Binder mutations against a SprT-like domain-containing protein

The starting design is an 81-residue minibinder modelled with its first and third helices against a largely helical face of the target, a SprT-like domain-containing protein from the unclassified Parcubacteria group. Every structure and binding effect described here is computed, and none is measured.

Target sequence: MGEKIQREHIDTHHEALTVILFDCACEALGLEGYTCRSLRRKSPRGTVLRSYRLGYINLRKKVVTLEMYTYKERRPRSYPALLRTISHELAHVQRPPYRQFFKGRWINRIHYPEFYQQVKQNIVIFKQHPVLQPHFEN

Starting design: GPENFEDMTPEQRKEYKAKVKQYKKILKDALKEIKEKDPKSPKGKELIKQIKDLLKEVGKKPDLAPVRDLLTDILVEIKKL

A model of the two together, with the target as the first chain:
Amino acid sequence: MGEKIQREHIDTHHEALTVILFDCACEALGLEGYTCRSLRRKSPRGTVLRSYRLGYINLRKKVVTLEMYTYKERRPRSYPALLRTISHELAHVQRPPYRQFFKGRWINRIHYPEFYQQVKQNIVIFKQHPVLQPHFEN
Amino acid sequence: GPENFEDMTPEQRKEYKAKVKQYKKILKDALKEIKEKDPKSPKGKELIKQIKDLLKEVGKKPDLAPVRDLLTDILVEIKKL
Repeated sequence: MGEKIQREHIDTHHEALTVILFDCACEALGLEGYTCRSLRRKSPRGTVLRSYRLGYINLRKKVVTLEMYTYKERRPRSYPALLRTISHELAHVQRPPYRQFFKGRWINRIHYPEFYQQVKQNIVIFKQHPVLQPHFEN
Repeated sequence: GPENFEDMTPEQRKEYKAKVKQYKKILKDALKEIKEKDPKSPKGKELIKQIKDLLKEVGKKPDLAPVRDLLTDILVEIKKL
């Protein structure tokens, strides 16, 4: 009677393992108080331009929302792909967005060079972590 | 994180309790999955015992890493059933 009647594509095992690996990733990066949840789309046909995201973070609430399934066939995303998305979202904590006044305008600096460097470094850390490493080479 | 429950801030206690609740749900769902798939094999029985033991342990210590890491192993093993 519960949620299983409503969603044929929810893989409880996959979502559970993703959450546990997220918690391991946070520990590996020294980040406390963060949680993740599975992205639930109201419309599976979001626009390609800006509405199809693989993840996002709410920095205030400390919640990472992850797309855990492939776009078209809704199959479980691979754990290497999920861990790369996790690195990207957690890098926003390590290298926060900032505003810069430049030539008379305030611009938002979100994905700057040091941010991308942090994403790569997080992946290196995950690949050396004893719990996370096996999930990169499955 | 704090080594003792007494050293937790109210926010840390809230986060801890939410995580314990989440891990308990994962353990209970895993138990149900094994009972449906393969409850009587030696591997199924071993996994059921491990889950029941973790359900007793989760929430007893401030450090959840040991429970989390064992839960990772259990979920991987369930996939092999």

From binder helix 1, Y23 and I26 rest on target I20, while K19 and Y23 make polar contacts with target D23. From helix 3, R68 pairs with target E27, L71 meets target I20, and L75, I78 and K79 gather around target H13. Each variant is made from the current lead, the best design so far. Mutations always refer to the binder, and target residues are marked as such.

1. In the starting design, I26 lies against target A16 and I20, and K79 against target H13. R68 covers target I20, D23 and C24 and forms a salt bridge with E27. Is I26L+R68Y+K79H a predicted upgrade? Result: No, a large downgrade. No reliable bound arrangement emerges, so there are no new contacts to interpret and no way to single out a mutation.

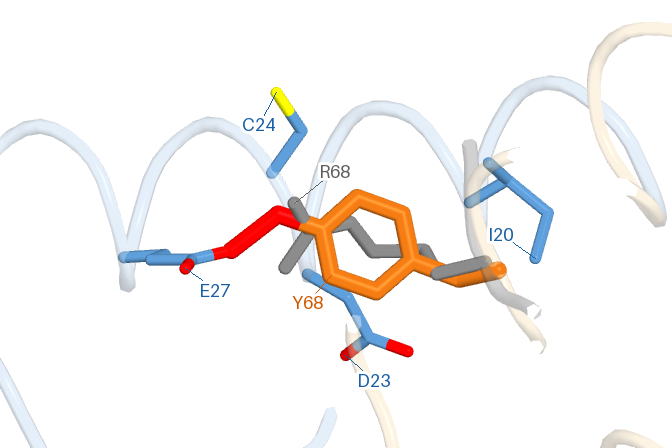
R68Y beside target I20, D23, C24 and E27, with the old side chain gray, the new one orange and target residues blue. Here and below, any dashes link polar atoms that lie close in one sampled model; the discussion ignores those that don't recur across predictions.

2. On helix 1, E15 grazes target G33, while A18 and I34 make no lasting contact. Which better describes E15N+A18R+I34V in the prediction: a stronger binder than the current lead, or a weaker one? Result: A stronger binder, and it becomes the lead. N15 still grazes target G33, R18 just reaches target T35, V34 stays clear, and the backbone of G1 loses a hydrogen bond to target E32. These contacts explain little, though a more positive helix may suit the acidic target surface nearby.

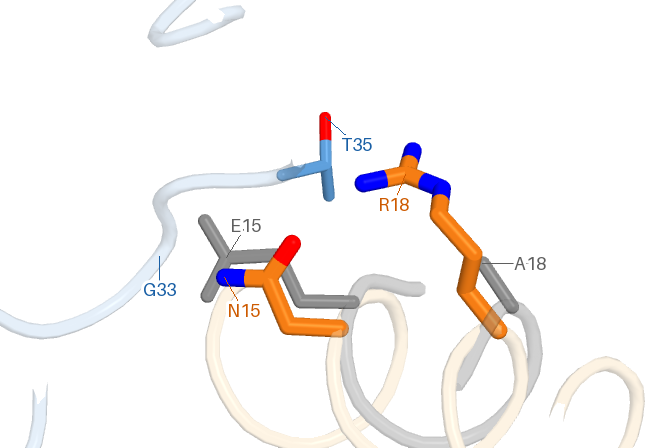
E15N and A18R with target G33 and T35.

3. D29 on helix 1 brushes target T12, and K79 near the end of helix 3 leans on target H13. Would D29N+K79L be expected to make the binder better? Result: Probably, yes, and both mutations are carried forward. N29 and L79 keep the same partners. An uncharged leucine may sit more comfortably against the histidine ring than lysine does, but removing the charge at 29 could also contribute.

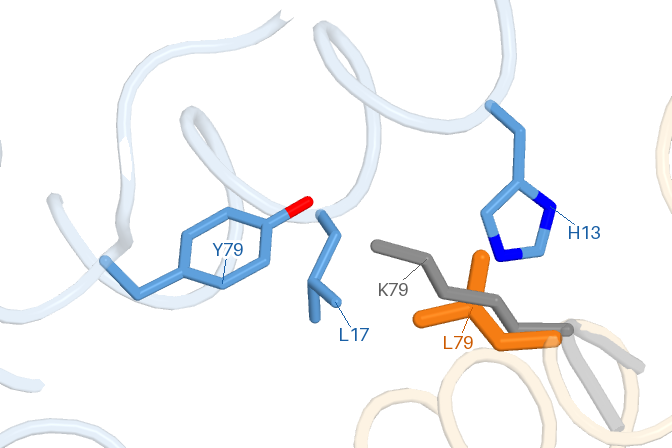
K79L with target H13, L17 and Y79.

4. Q12 lightly touches target E32, as Q22 does target V19 and D23. L75 nestles among target H13, A16 and L17, with a backbone hydrogen bond to H13. With Q12G+Q22L+L75W, would the modelled binder hold on more firmly? Result: No, far less firmly. The model cannot place it with confidence. Tryptophan may be too bulky for the leucine's site, and glycine may also loosen helix 1.

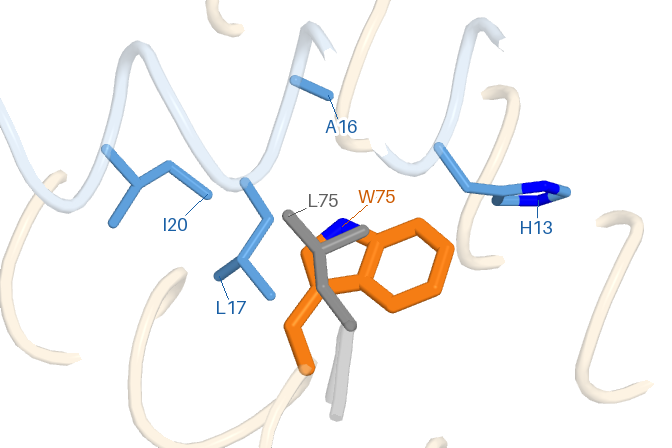
L75W with target H13, A16, L17 and I20.

5. Q22 skims target V19 and D23, R68 lies along target D23 and C24 while pairing with E27, and L79 meets target H13. How should Q22M+R68M+L79Y rank against the current lead in predicted binding? Result: Far below it. M22 settles on target V19, M68 spreads from target I20 to E27, and the new tyrosine hydrogen-bonds to target D11 and the H14 backbone. However, the salt bridge at 68 goes, Y23 leaves target I20, and L75 loses its backbone hydrogen bond. The added contacts seem to come at the expense of the existing fit.

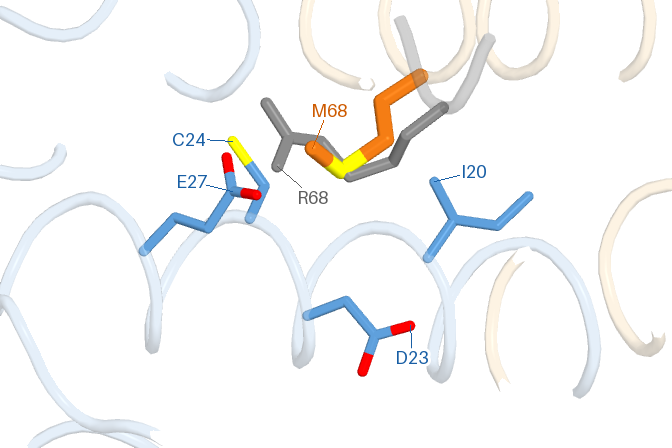
R68M with target I20, D23, C24 and E27.

6. Y23 rests on target I20 and hydrogen-bonds to target D23, while I78 and L79 both touch target H13. Can you tell whether Y23N+I78H+L79Y improves or worsens predicted binding? Result: It worsens it greatly. The tyrosine at 79 keeps contact with target H13, but N23 and H78 find no stable partner. A salt bridge from K19 to target D23 does not compensate. Asparagine is probably too short and polar to do the work of the ring at 23.

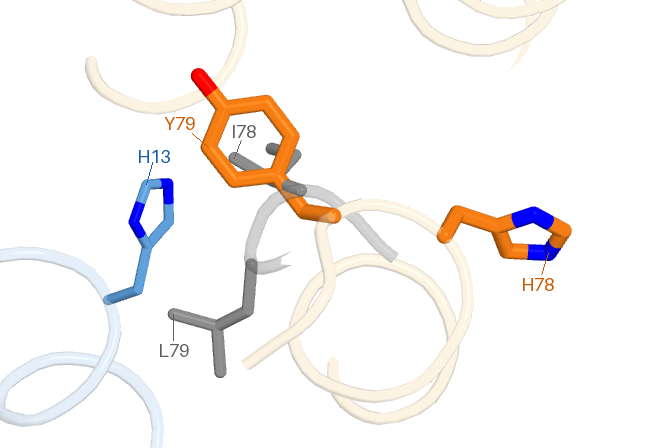
L79Y and I78H near target H13, with the old binder laid onto the new pose.

7. I26 covers target A16 and I20, L75 fits against target H13, A16 and L17, and L79 adjoins target H13. Is I26M+L75V+L79R an upgrade in the model? Result: No, a steep downgrade. M26 trades target I20 for V19, V75 retains only target H13, and Y23 also comes off target I20. R79 gains a hydrogen bond to target Y79, but uncovering the hydrophobic patch likely costs more.

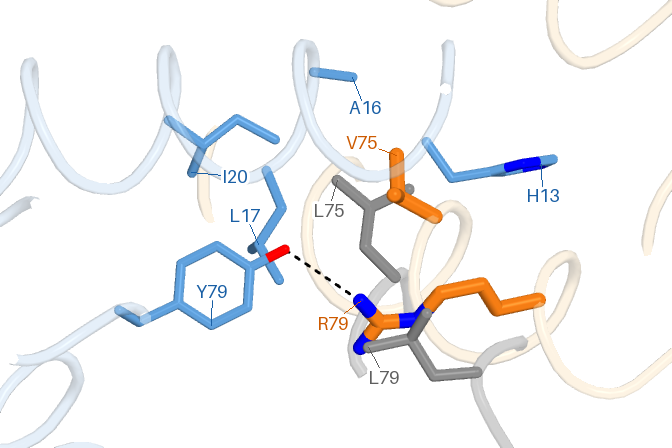
L75V and L79R with target H13, A16, L17, I20 and Y79.

8. Y23 offers its ring to target I20 and its hydroxyl to target D23, and D69 on helix 3 touches target V131. Is Y23F+D69H predicted to be a stronger binder than the current lead, or a weaker one? Result: A weaker one. F23 and H69 keep their packing partners, but phenylalanine has no hydroxyl to bond with target D23. That loss is the likeliest explanation, although D69H may share the cost.

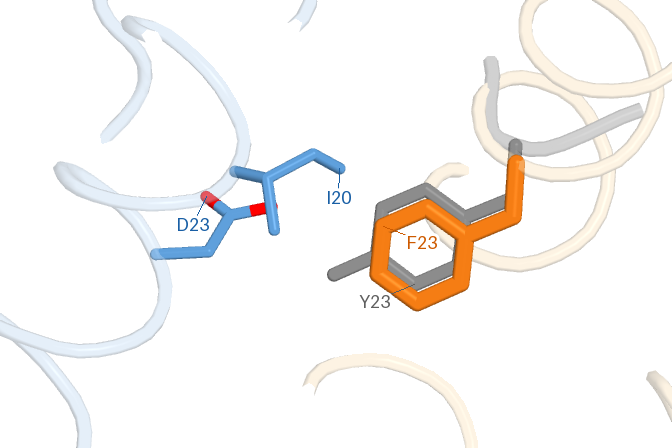
Y23F with target I20 and D23.

9. Q22 sits at the margin by target V19 and D23, and R68 reaches past target D23 and C24 to pair with E27. Would Q22Y+R68H make the modelled binder better? Result: Probably not; it looks much worse. No dependable complex is found. A rigid ring may fit poorly at 68, as in variant 1, but neither variant tests that alone.

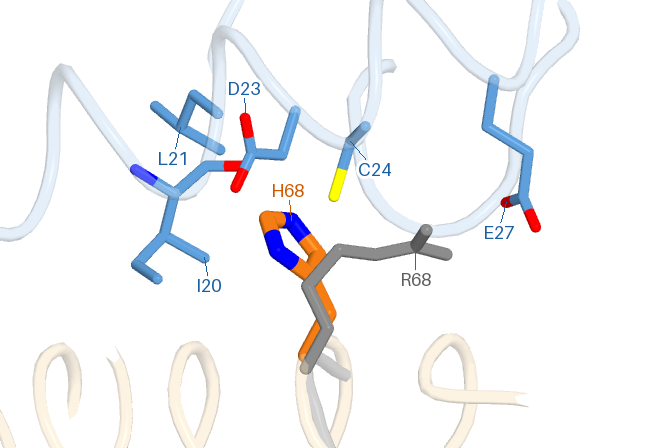
R68H near target I20, D23, C24 and E27, with the variant laid onto the earlier design's pose.

10. Q12 grazes target E32, L75 occupies the site formed by target H13, A16 and L17, and L79 touches target H13. Would Q12Y+L75Y+L79I be expected to grip the target more firmly? Result: No, much less firmly. The binder shifts, with Y12 on target G33, Y75 over on target I20, and I79 out of steady contact. Y23 loses target I20 as well. The larger ring at 75 may be unable to use the leucine's site, forcing a different placement.

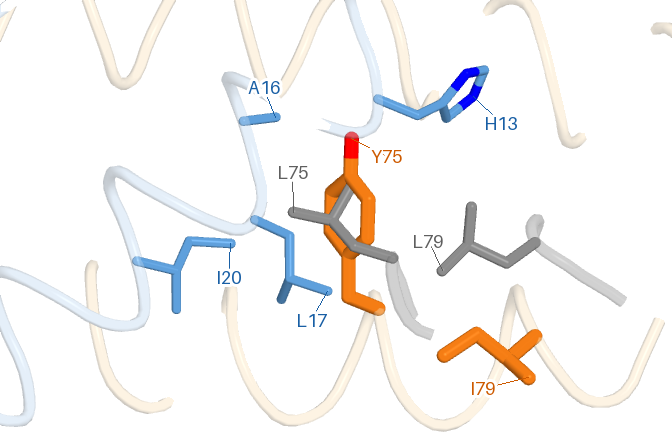
L75Y and L79I with target H13, A16, L17 and I20.

11. On helix 3, L71 presses on target I20, and I78 and L79 flank target H13. Where should L71Y+I78N+L79N stand against the current lead in computed binding? Result: Far below it. Its position on the target is uncertain. The polar asparagines remove hydrophobic surface and favor helix poorly, and tyrosine may crowd position 71; any of these could matter.

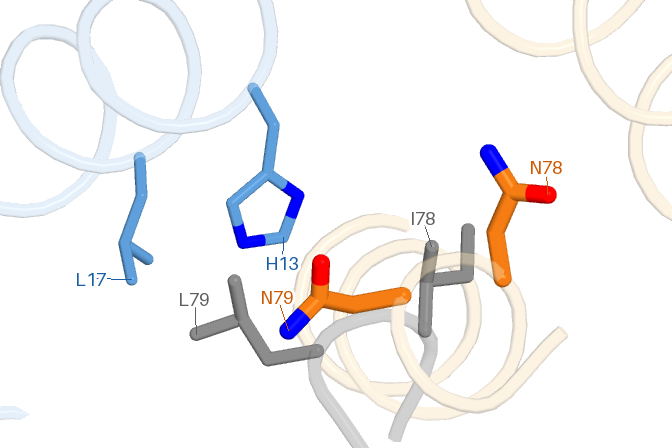
L79N and I78N with target H13 and L17.

12. R18 lies on target T35, L75 against target H13, A16 and L17, and I78 against target H13. Does R18K+L75N+I78V improve or worsen modelled binding? Result: It worsens it sharply. K18 and V78 keep their partners, whereas N75 only skims its site and Y23 loses target I20. The likely problem is a polar amide facing the nonpolar target A16 and L17.

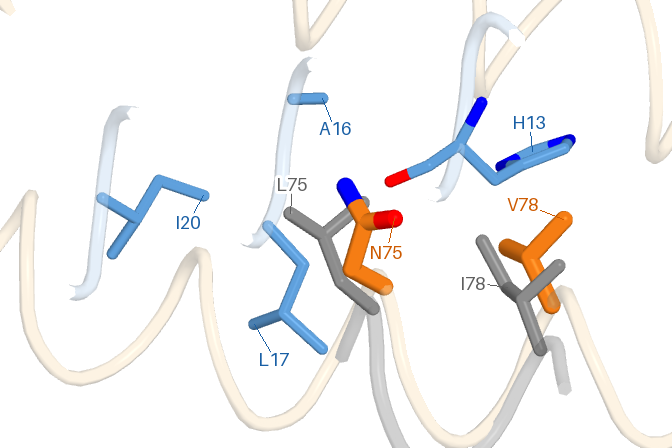
L75N and I78V with target H13, A16, L17 and I20.

13. K19 just reaches target D23, Y23 bridges target I20 and D23, and L75 sits on target H13, A16 and L17. Is K19Y+Y23Q+L75S expected to be an upgrade? Result: No, a major downgrade. The prediction settles on no trustworthy arrangement. Polar replacements at 23 and 75 plausibly strip hydrophobic packing from both helices at once.

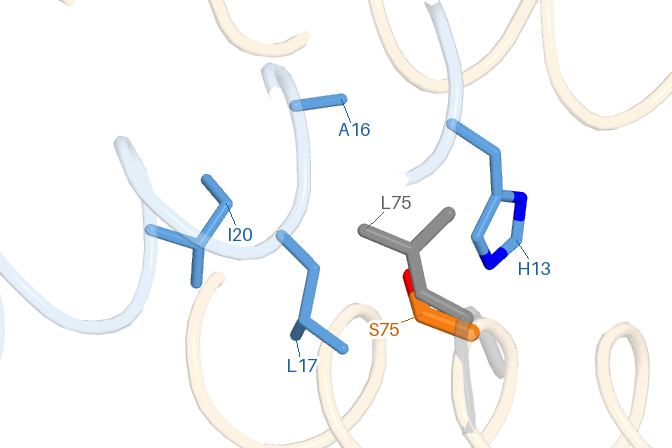
L75S near target H13, A16, L17 and I20, with the variant laid onto the earlier design's pose.

14. K19 brushes target D23, L71 contacts target I20, and L79 contacts target H13. Does the model make K19R+L71V+L79Q a stronger binder than the current lead, or a weaker one? Result: A far weaker one. All three keep their partners, though R68 slips off target D23 and D69 off target V131. The contacts hardly explain so large a drop. A shorter side chain at 71 and a polar one at 79 may loosen the fit of helix 3.

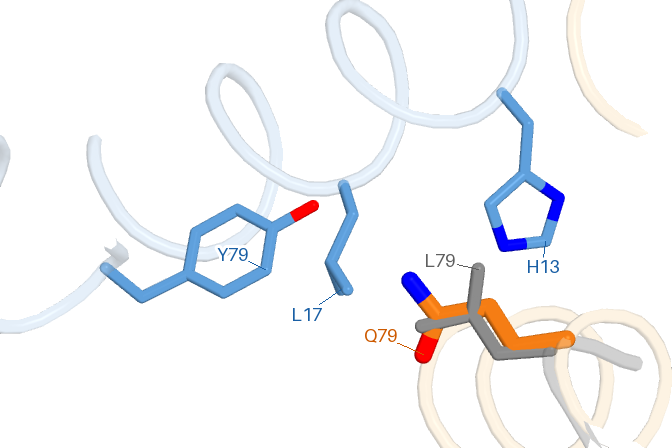
L79Q with target H13, L17 and Y79.

15. Y23 engages target I20 and D23 from helix 1, and L75 engages target H13, A16 and L17 from helix 3. Would Y23P+L75Y be predicted to improve the binder? Result: Probably not; it looks far worse. No convincing bound model results. Proline removes the ring and hydroxyl and tends to break a helix, while tyrosine at 75 already accompanied a shifted binder in variant 10.

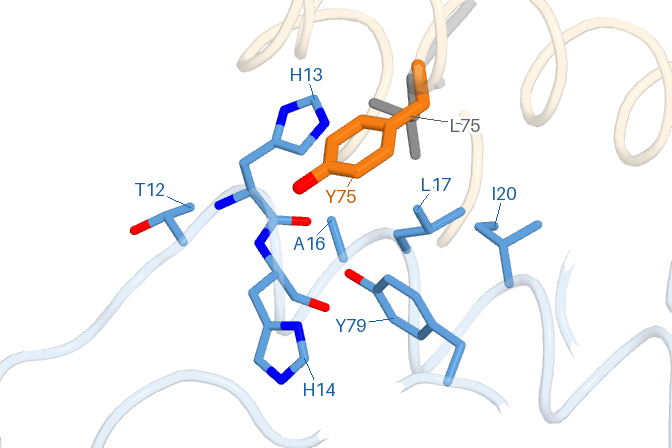
L75Y near target H13, A16, L17 and I20, with the variant laid onto the earlier design's pose.

16. Y23 contacts target I20 and D23, R68 runs along target D23 and C24 to its salt bridge with E27, and I78 touches target H13. With Y23Q+R68Q+I78T, would the binder hold more firmly in the model? Result: No, far less firmly. The binder cannot be placed reliably. Loss of the tyrosine is a reasonable suspect, given variants 6, 8, 13 and 15, but the three effects cannot be separated here.

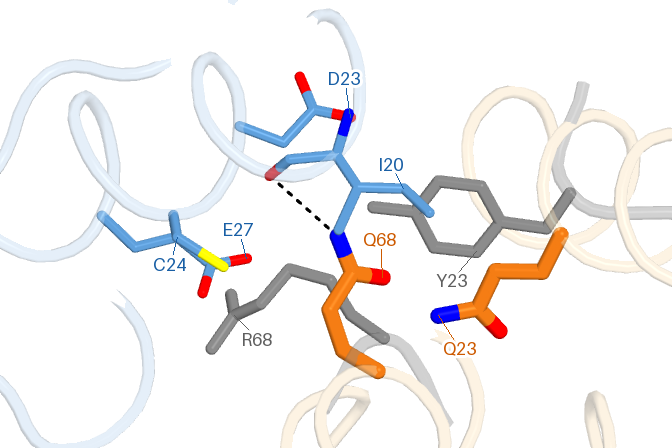
R68Q and Y23Q with target I20, D23, C24 and E27.

17. M8, in a loop, has no regular target partner. R68 touches target D23 and C24 and pairs with E27, and I78 meets target H13. How should M8L+R68Q+I78V rank against the current lead in predicted binding? Result: Above it, and it takes over as lead. L8 stays clear, V78 keeps target H13, and Q68 lies on target I20 and C24 without the salt bridge. L75 lets go of target H13, but E11, Q12 and N15 now engage target E32, which may account for the gain. No single mutation can take the credit. Still, R68Q and I78V are tolerated here, which points to their companion mutations as the trouble in variants 16 and 12.

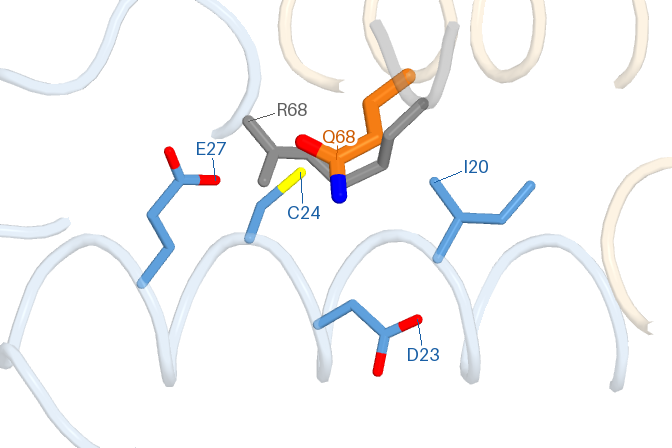
R68Q with target I20, D23, C24 and E27.

18. N15 hydrogen-bonds to target E32, V78 touches target H13, and L79 rests on target H13 and H14. Can you tell whether N15R+V78I+L79K improves or worsens computed binding? Result: It worsens it greatly. R15 moves to target G33, I78 stays on target H13, and K79 keeps H13 but loses H14. Q12 and L75 gain hydrogen bonds, yet E11 loses target E32 and its salt bridge to target K62, and R18 leaves target T35. Since earlier leads carried I78, the mutations at 15 and 79 are the likelier causes.

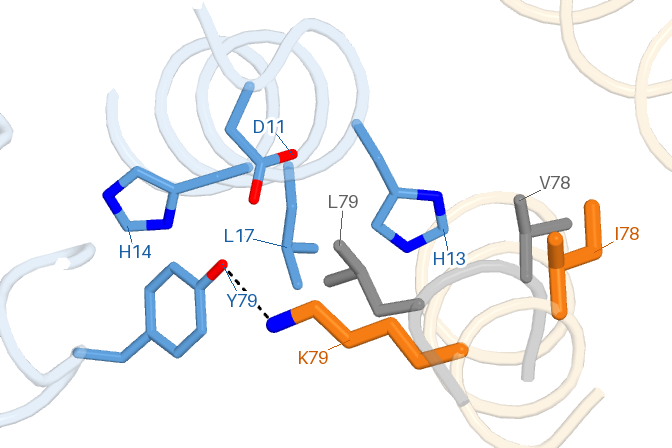
L79K and V78I with target D11, H13, H14, L17 and Y79.

The best design overall is variant 17, which carries M8L+E15N+A18R+D29N+I34V+R68Q+I78V+K79L. It has a confidently modelled interface and is predicted to bind far better than the starting design.

Final design: GPENFEDLTPEQRKNYKRKVKQYKKILKNALKEVKEKDPKSPKGKELIKQIKDLLKEVGKKPDLAPVQDLLTDILVEVLKL

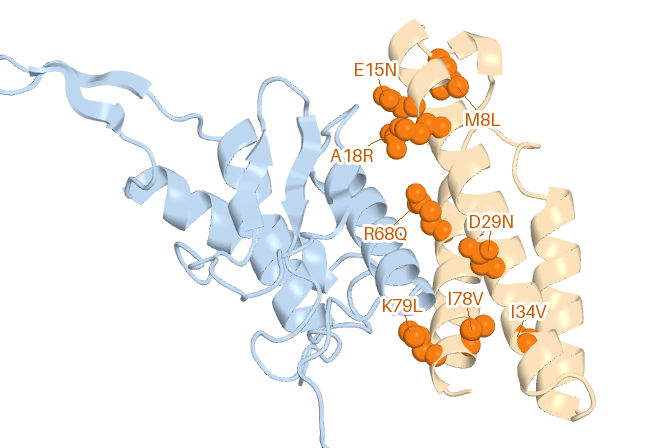
The whole final complex, with the target pale blue, the binder pale orange and the side chains that differ from the start as orange spheres.

The predictions favor a binder that covers the hydrophobic patch at target A16, L17 and I20 with closely fitting side chains, although every mutation was tested in combination. Binder Y23, I26, L71, T72 and L75 do this work. Position 23 appears to need both a ring for target I20 and a hydroxyl for target D23. Position 75 favors leucine, with larger, smaller and polar replacements all appearing in much poorer variants. Beside target H13 and H14, the preference is for valine or isoleucine at 78 and leucine at 79.

Around that core, the predictions favor polar residues: glutamine at 68 on target I20 and C24, N15 bonding to target E32, E11 pairing with target K62, and R18 on target T35. A salt bridge to target E27 appears dispensable. The changes to avoid, on this evidence, are rings at 68, 71 or 75, polar or charged side chains at 78 and 79, and new edge contacts that come with pulling Y23 off target I20.